# Mutating a minibinder against a Brevundimonas response regulator receiver

The target was a response regulator receiver from Brevundimonas.

Target sequence: MSDAVRGRRILVVEDEALVAMLLETMLEDMGFRPVGPVGDIDTALEVLADDSMLDGALLDVNVAGREVFPVAAALKAKGVPFVFSTGYGEGGLPEEWRGQPTIQKPFTEDAVRTALFKALGVATV

Starting binder: QKAWLRSAIRRLERIGDPMFRSLIRHNKKVLRELEAGGPFRLTDEEYAVLRYFVERLIANWARAAAQ

Predicted starting complex, target first:
């Protein structure tokens, strides 16, 4: 378990409760501190407005029938790195977001770790 | 739902690959909540999502193990 990420606060934006629970478990197993999880865009934006200590985020692209991109824009403005999670068979991201680390459902703990470490700039070498 | 979850946990444990550790813990938590007799329920859609995760990850693992 890497001390480089221990205690780093990762916001989870995911409206499927069982997936959110799985992500919490995976993050805890990696040593992260999950924040939320939150199941809608407006709540996610409230957390960002109230919390200046986020180290990163995992964002489901479609949350409760809405696209997550307002949250992604807010994170980018604050300099907080993030990873997108896409549903099974979903197409590509809008052009402005195409360079972001992305995982596809269903994901493993290793896939989440790799994408988060990349987004956070944590060396795996 | 409970019977499927018990079977899924057993299957993942039999495989024994560390990549499934979090998924096993997750499925055990879900099963425990269902067995507790409280208000916790799975909709058919939530159950389908959980099944999809387990079945697809096992299939992907089996494919990779065959390489």

Every structure and binding effect described here was predicted by computation, not measured.

## Round 1: V to Y at position 49

In the starting binder, the first template, V49 of helix 3 rested against target E16. With tyrosine there, binding was predicted to weaken. No reliable bound structure emerged, but the ring may have been too bulky for the site. The template kept valine.

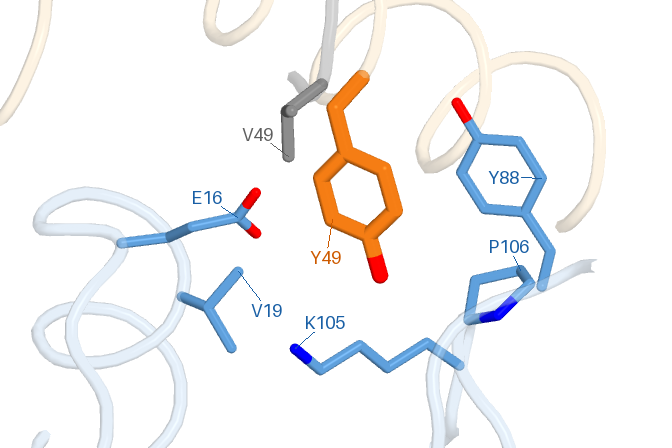
V to Y at position 49 near target E16, V19 and Y88, with the old side chain gray, the new one orange and target residues blue. Here and below, any dashes link polar atoms that lie close in one sampled model; the text goes by what most predictions agree on, which may be fewer bonds.

## Round 2: L to K at position 57

Binder L57, in helix 3, lay against the target's loop residues P106 and F107. Lysine reduced predicted engagement relative to the template. The variant could not be placed with confidence; a charged side chain probably suited this nonpolar patch poorly.

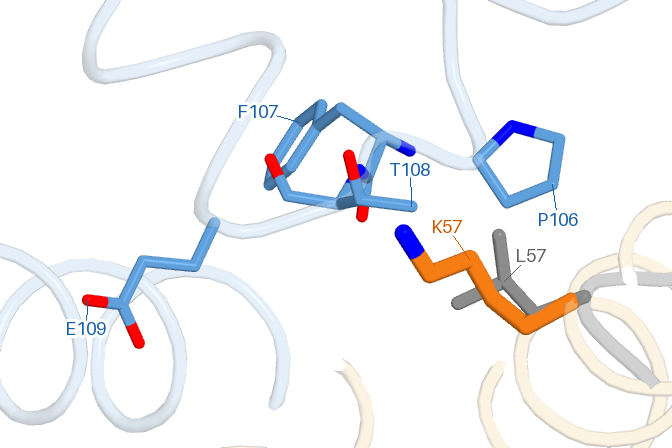
L to K at position 57, overlaid on the template's pose near target P106 and F107.

## Round 3: F to M at position 53

From helix 3, binder F53 touched target V19, L22, K105, P106 and F107. Against the template, methionine lost on predicted binding. Its placement was uncertain, but a flexible chain may have filled this hollow less well than a flat ring.

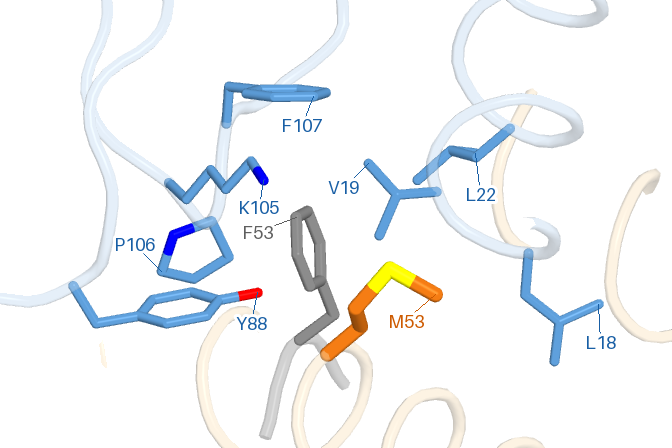
F to M at position 53, among target V19, L22, K105, P106 and F107.

## Round 4: F to V at position 53 and R to W at position 56

Binder F53 bridged a target helix and loop, while R56, a turn along, met target P106. Valine and tryptophan together brought a predicted loss of affinity. No dependable model resulted. Removing the phenyl ring was a plausible cause, though the two mutations were not separated.

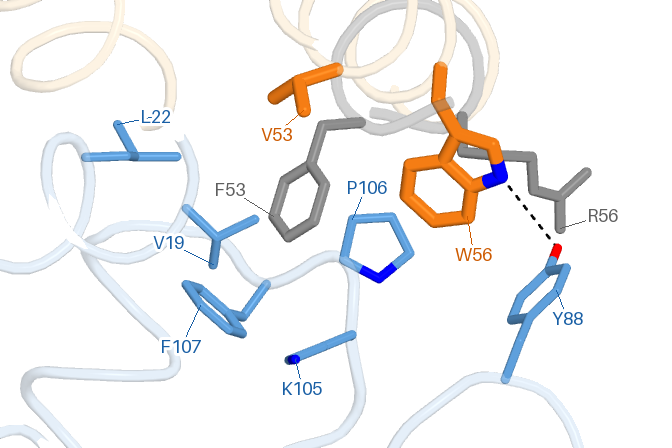
F to V at position 53 and R to W at position 56, near target L22, Y88 and P106.

## Round 5: L to Y at position 57

Tyrosine replaced the binder leucine that contacted target P106 and F107. In computed binding, this was a step back from the template. The bound arrangement was unresolved, but the larger, hydroxyl-bearing ring may have fitted the loop poorly.

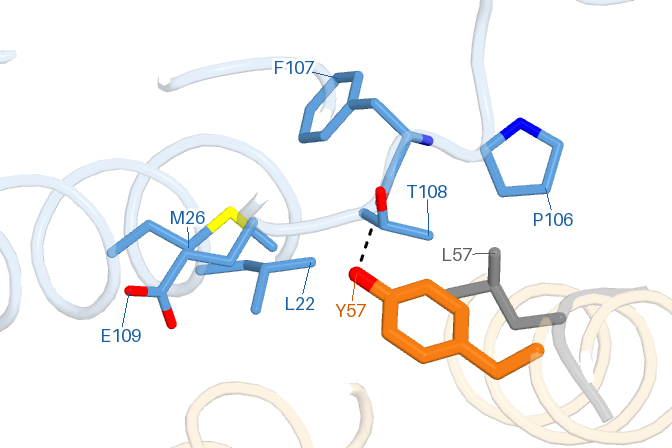
L to Y at position 57, near target M26, P106 and F107.

## Round 6: L to I at position 23 and K to V at position 29

In binder helix 2, L23 touched target L22, and K29 hydrogen-bonded to target T25. The predicted outcome of substituting isoleucine and valine was a loss of engagement, with no trustworthy pose. Both branch close to the backbone, which might have disturbed the helix or its packing, but neither could be blamed alone.

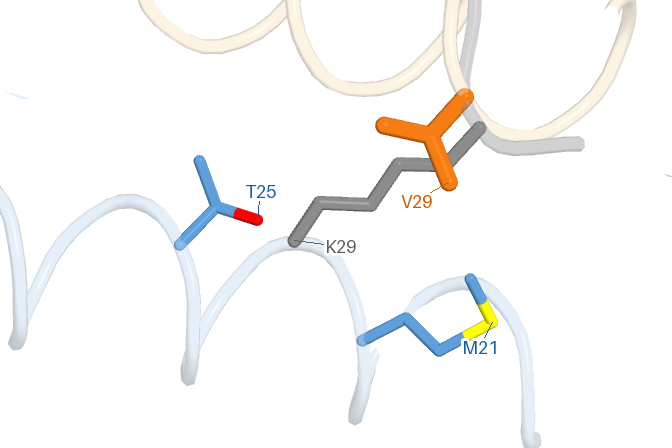
K to V at position 29, beside target M21 and T25.

## Round 7: K to L at position 29

Here only binder K29, the hydrogen-bond partner of target T25, changed. With leucine in place, binding was expected to stay about the same. L29 leaned on target M21 instead, so a nonpolar contact may have offset the missing bond. The template kept lysine.

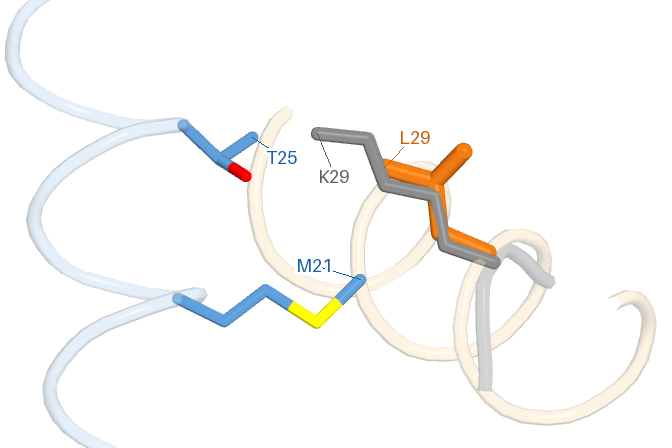
K to L at position 29, beside target M21 and T25.

## Round 8: S to L at position 22 and K to Y at position 29

Binder S22, in helix 2, touched target M26 and hydrogen-bonded to target D29 and E109, while binder K29 bonded to target T25. Leucine and tyrosine together lowered modelled engagement relative to the template. No clear pose emerged. Leucine's inability to make serine's hydrogen bonds was one possible reason, though tyrosine may have contributed.

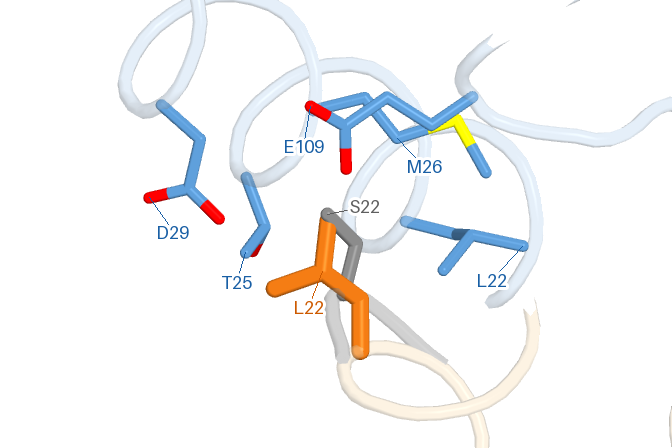
S to L at position 22, near target M26, D29 and E109.

## Round 9: E to L at position 33

Binder E33, in helix 2, had no consistent contact with the target. Against the template, leucine won on predicted binding by a wide margin. L33 reached target M21, and binder K29 gained a salt bridge to target E28. Leucine probably extended the nonpolar face, and removing a nearby negative charge may have freed the lysine. This variant became the template.

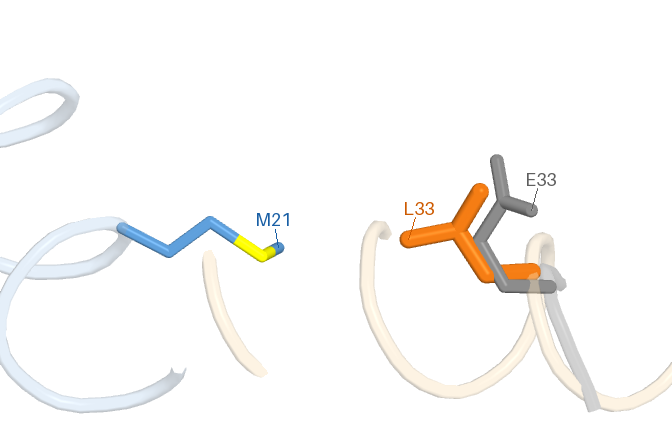
E to L at position 33, beside target M21.

## Round 10: L to G at position 23

Binder L23 sat against target L22. The glycine variant showed a large predicted loss of affinity and could not be positioned reliably. Removing the side chain probably left a cavity, and glycine may also have loosened helix 2.

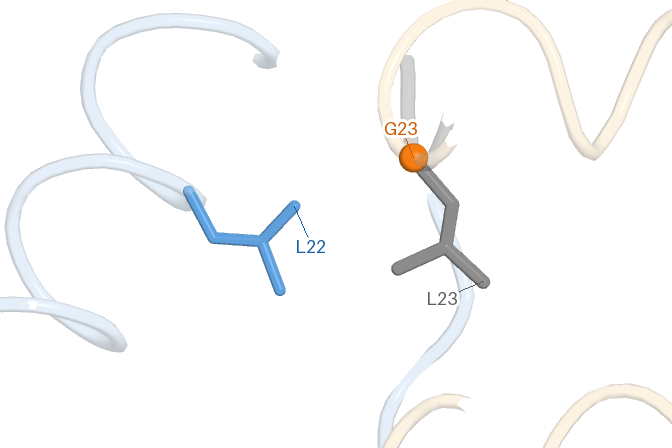
L to G at position 23, beside target L22.

## Round 11: H to L at position 26 and K to G at position 29

In helix 2, binder H26 touched target L18, M21 and L22 and hydrogen-bonded to the L18 backbone. Binder K29 engaged target M21, T25 and E28. Leucine and glycine together marked a regression from the template in predicted binding.

L26 retained only target M21 and L22, and G29 made no lasting contact. Binder L23 and L33 also lost their contacts, although binder M19 met target T108. Lost polar bonds at either mutated position could have been responsible.

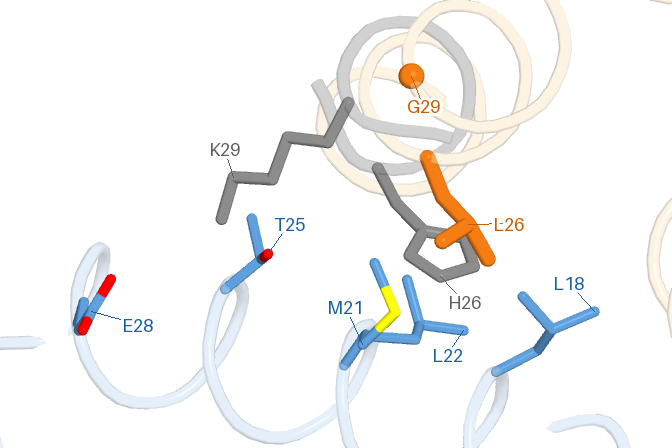
H to L at position 26 and K to G at position 29, near target L18, M21, L22, T25 and E28.

## Round 12: F to I at position 53

Binder F53 still lay between target V19 and L22 and the loop from K105 to F107. The modelled outcome of isoleucine was a large loss of engagement. I53 merely grazed target V19 and L22, and binder L33 left target M21. The shorter side chain apparently could not span the hollow.

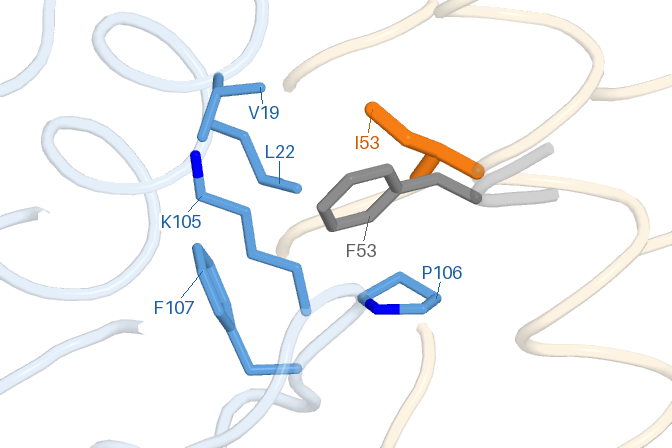
F to I at position 53, among target V19, L22, K105, P106 and F107.

## Round 13: L to N at position 23

Asparagine, similar in size but polar, replaced the binder leucine facing target L22. With this mutation, binding was predicted to weaken sharply. There was no convincing pose, but together with glycine, the result suggested a need for nonpolar bulk here.

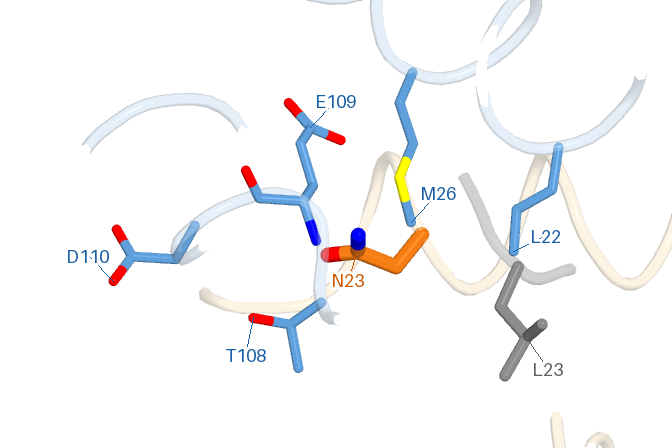
L to N at position 23, overlaid on the template's pose near target L22, M26 and E109.

## Round 14: L to I at position 57

In this template, binder L57 touched target P106. Its isomer isoleucine reduced predicted engagement. I57 kept that contact and added target T108, while binder R21 met target D29. These contacts did not explain the decline, and leucine stayed.

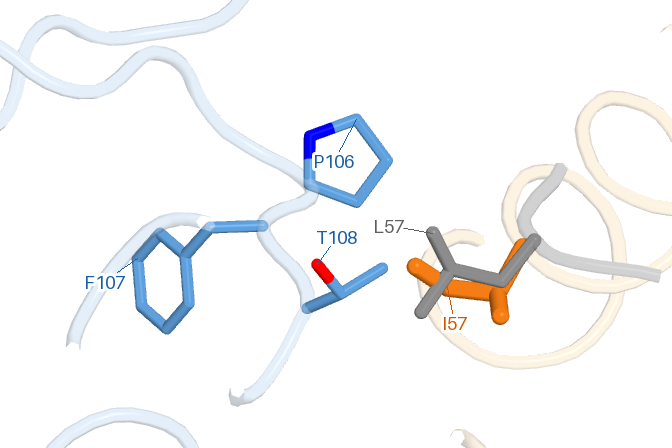
L to I at position 57, beside target P106, F107 and T108.

## Round 15: L to N at position 50

Binder L50, in helix 3, rested on target L18. Asparagine beat the template by a large margin in predicted binding. N50 still touched that leucine, while binder H26 lost its bond to the target L18 backbone and binder K29 lost its salt bridge to target E28. The contacts offered no explanation for the gain. This variant, carrying L33 and N50, became the template.

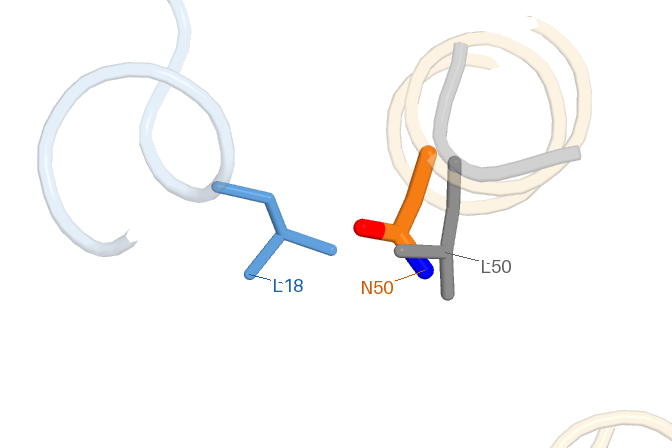
L to N at position 50, beside target L18.

## Round 16: H to F at position 26

Binder H26 nestled among target L18, M21 and L22. The phenylalanine variant had a large predicted loss of affinity. F26 kept those neighbors and added target T25, but binder V30 lost touch with target L18. The larger, nonpolar ring may have shifted how the helices met.

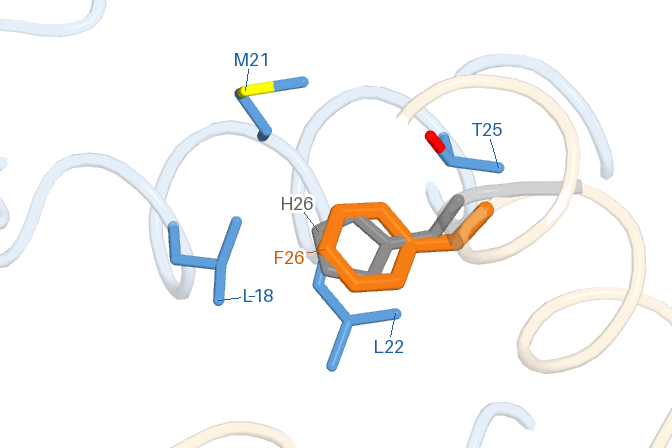
H to F at position 26, among target L18, M21, L22 and T25.

## Round 17: V to Y at position 49

The mutation from round 1 was applied to the current template, where V49 still contacted target E16. Computed binding again fell behind the template. Y49 touched target E16 and V19, but binder Y52 lost target Y88 and binder F53 lost target K105. The added bulk seemed to displace its neighbors.

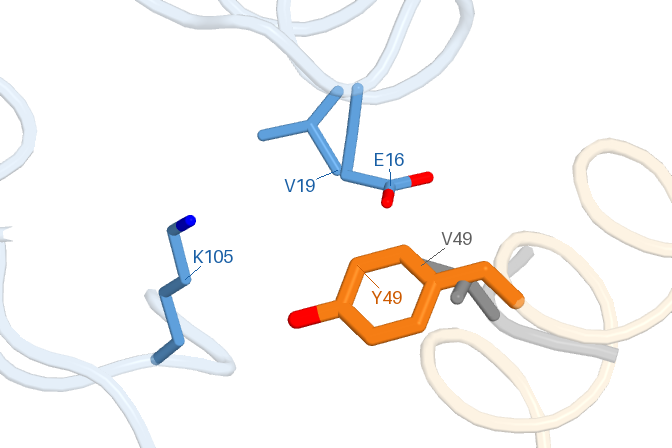
V to Y at position 49, near target E16, V19 and K105.

## Round 18: F to P at position 40 and Y to A at position 52

F40, in a binder loop, only brushed target L18, while Y52 in helix 3 lay against target Y88. The predicted outcome of proline and alanine together was improved engagement.

Neither new residue contacted the target consistently, but binder Y47 reached target L18 and binder K29 regained its salt bridge to target E28. A stiffer loop or reduced bulk may have let the binder settle differently, though neither mutation was tested alone. Both entered the template.

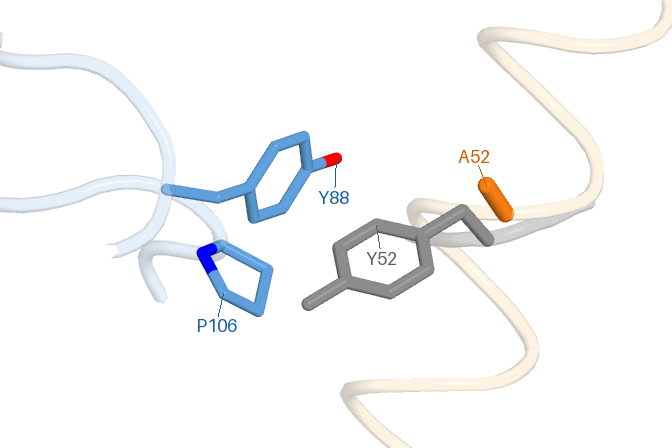
Y to A at position 52, near target Y88 and P106.

## Round 19: H to L at position 26

Binder H26 touched target L18, M21 and L22, and now hydrogen-bonded to the L22 backbone. With leucine substituted, binding was expected to weaken greatly. L26 held only target M21 and L22. Binder K29 lost its bonds to target T25 and E28, and binder V30 left target M21. Histidine's compact, polar ring probably helped align this stretch of helix 2, and the template retained it.

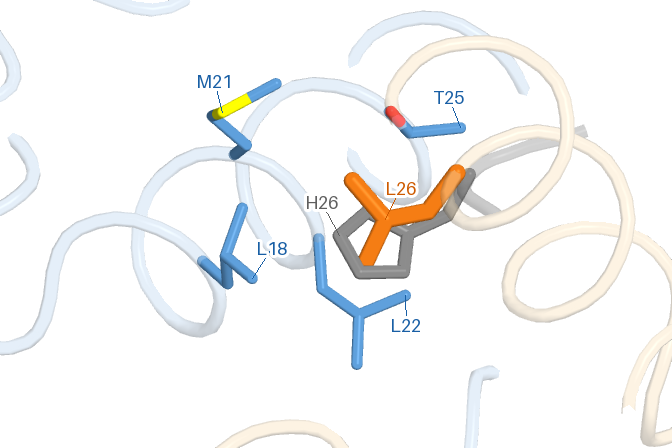
H to L at position 26, among target L18, M21, L22 and T25.

## The final design

The best design was the round 18 variant, predicted to bind far better than the start. It carried E to L at position 33, F to P at position 40, L to N at position 50 and Y to A at position 52.

Final binder: QKAWLRSAIRRLERIGDPMFRSLIRHNKKVLRLLEAGGPPRLTDEEYAVNRAFVERLIANWARAAAQ

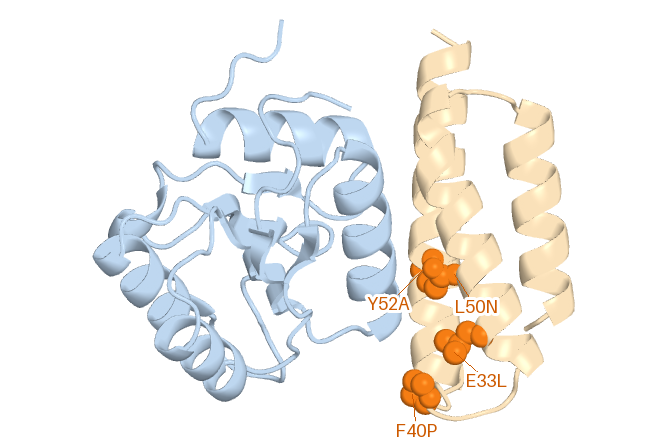
The final complex, with the target pale blue, the binder pale orange and side chains that differ from the start as orange spheres.

## What this target wanted from a binder

The predictions favored a closely fitted nonpolar core: binder F53 between target V19, L22 and the K105 to F107 loop, binder L23 against target L22, and binder L57 against target P106. Every variant that altered these positions fared worse. At binder position 26, histidine, able both to pack and to hydrogen-bond, was strongly preferred to leucine or phenylalanine.

Polar contacts lined the target's acidic edge. Binder S22 bonded to target D29 and E109, binder R25 paired with target D29, and binder K29 reached target T25 and E28. R25 was never varied, and leucine was tolerated at position 29 in the starting design.

Around the core, the predictions favored leucine over glutamate at binder position 33, although its contact with target M21 did not persist in the final model. They also favored asparagine at 50, and proline at 40 paired with alanine at 52. The predictions argued against tyrosine at 49, glycine or asparagine at 23, removing the ring at 53, and assuming that an extra contact meant higher predicted affinity.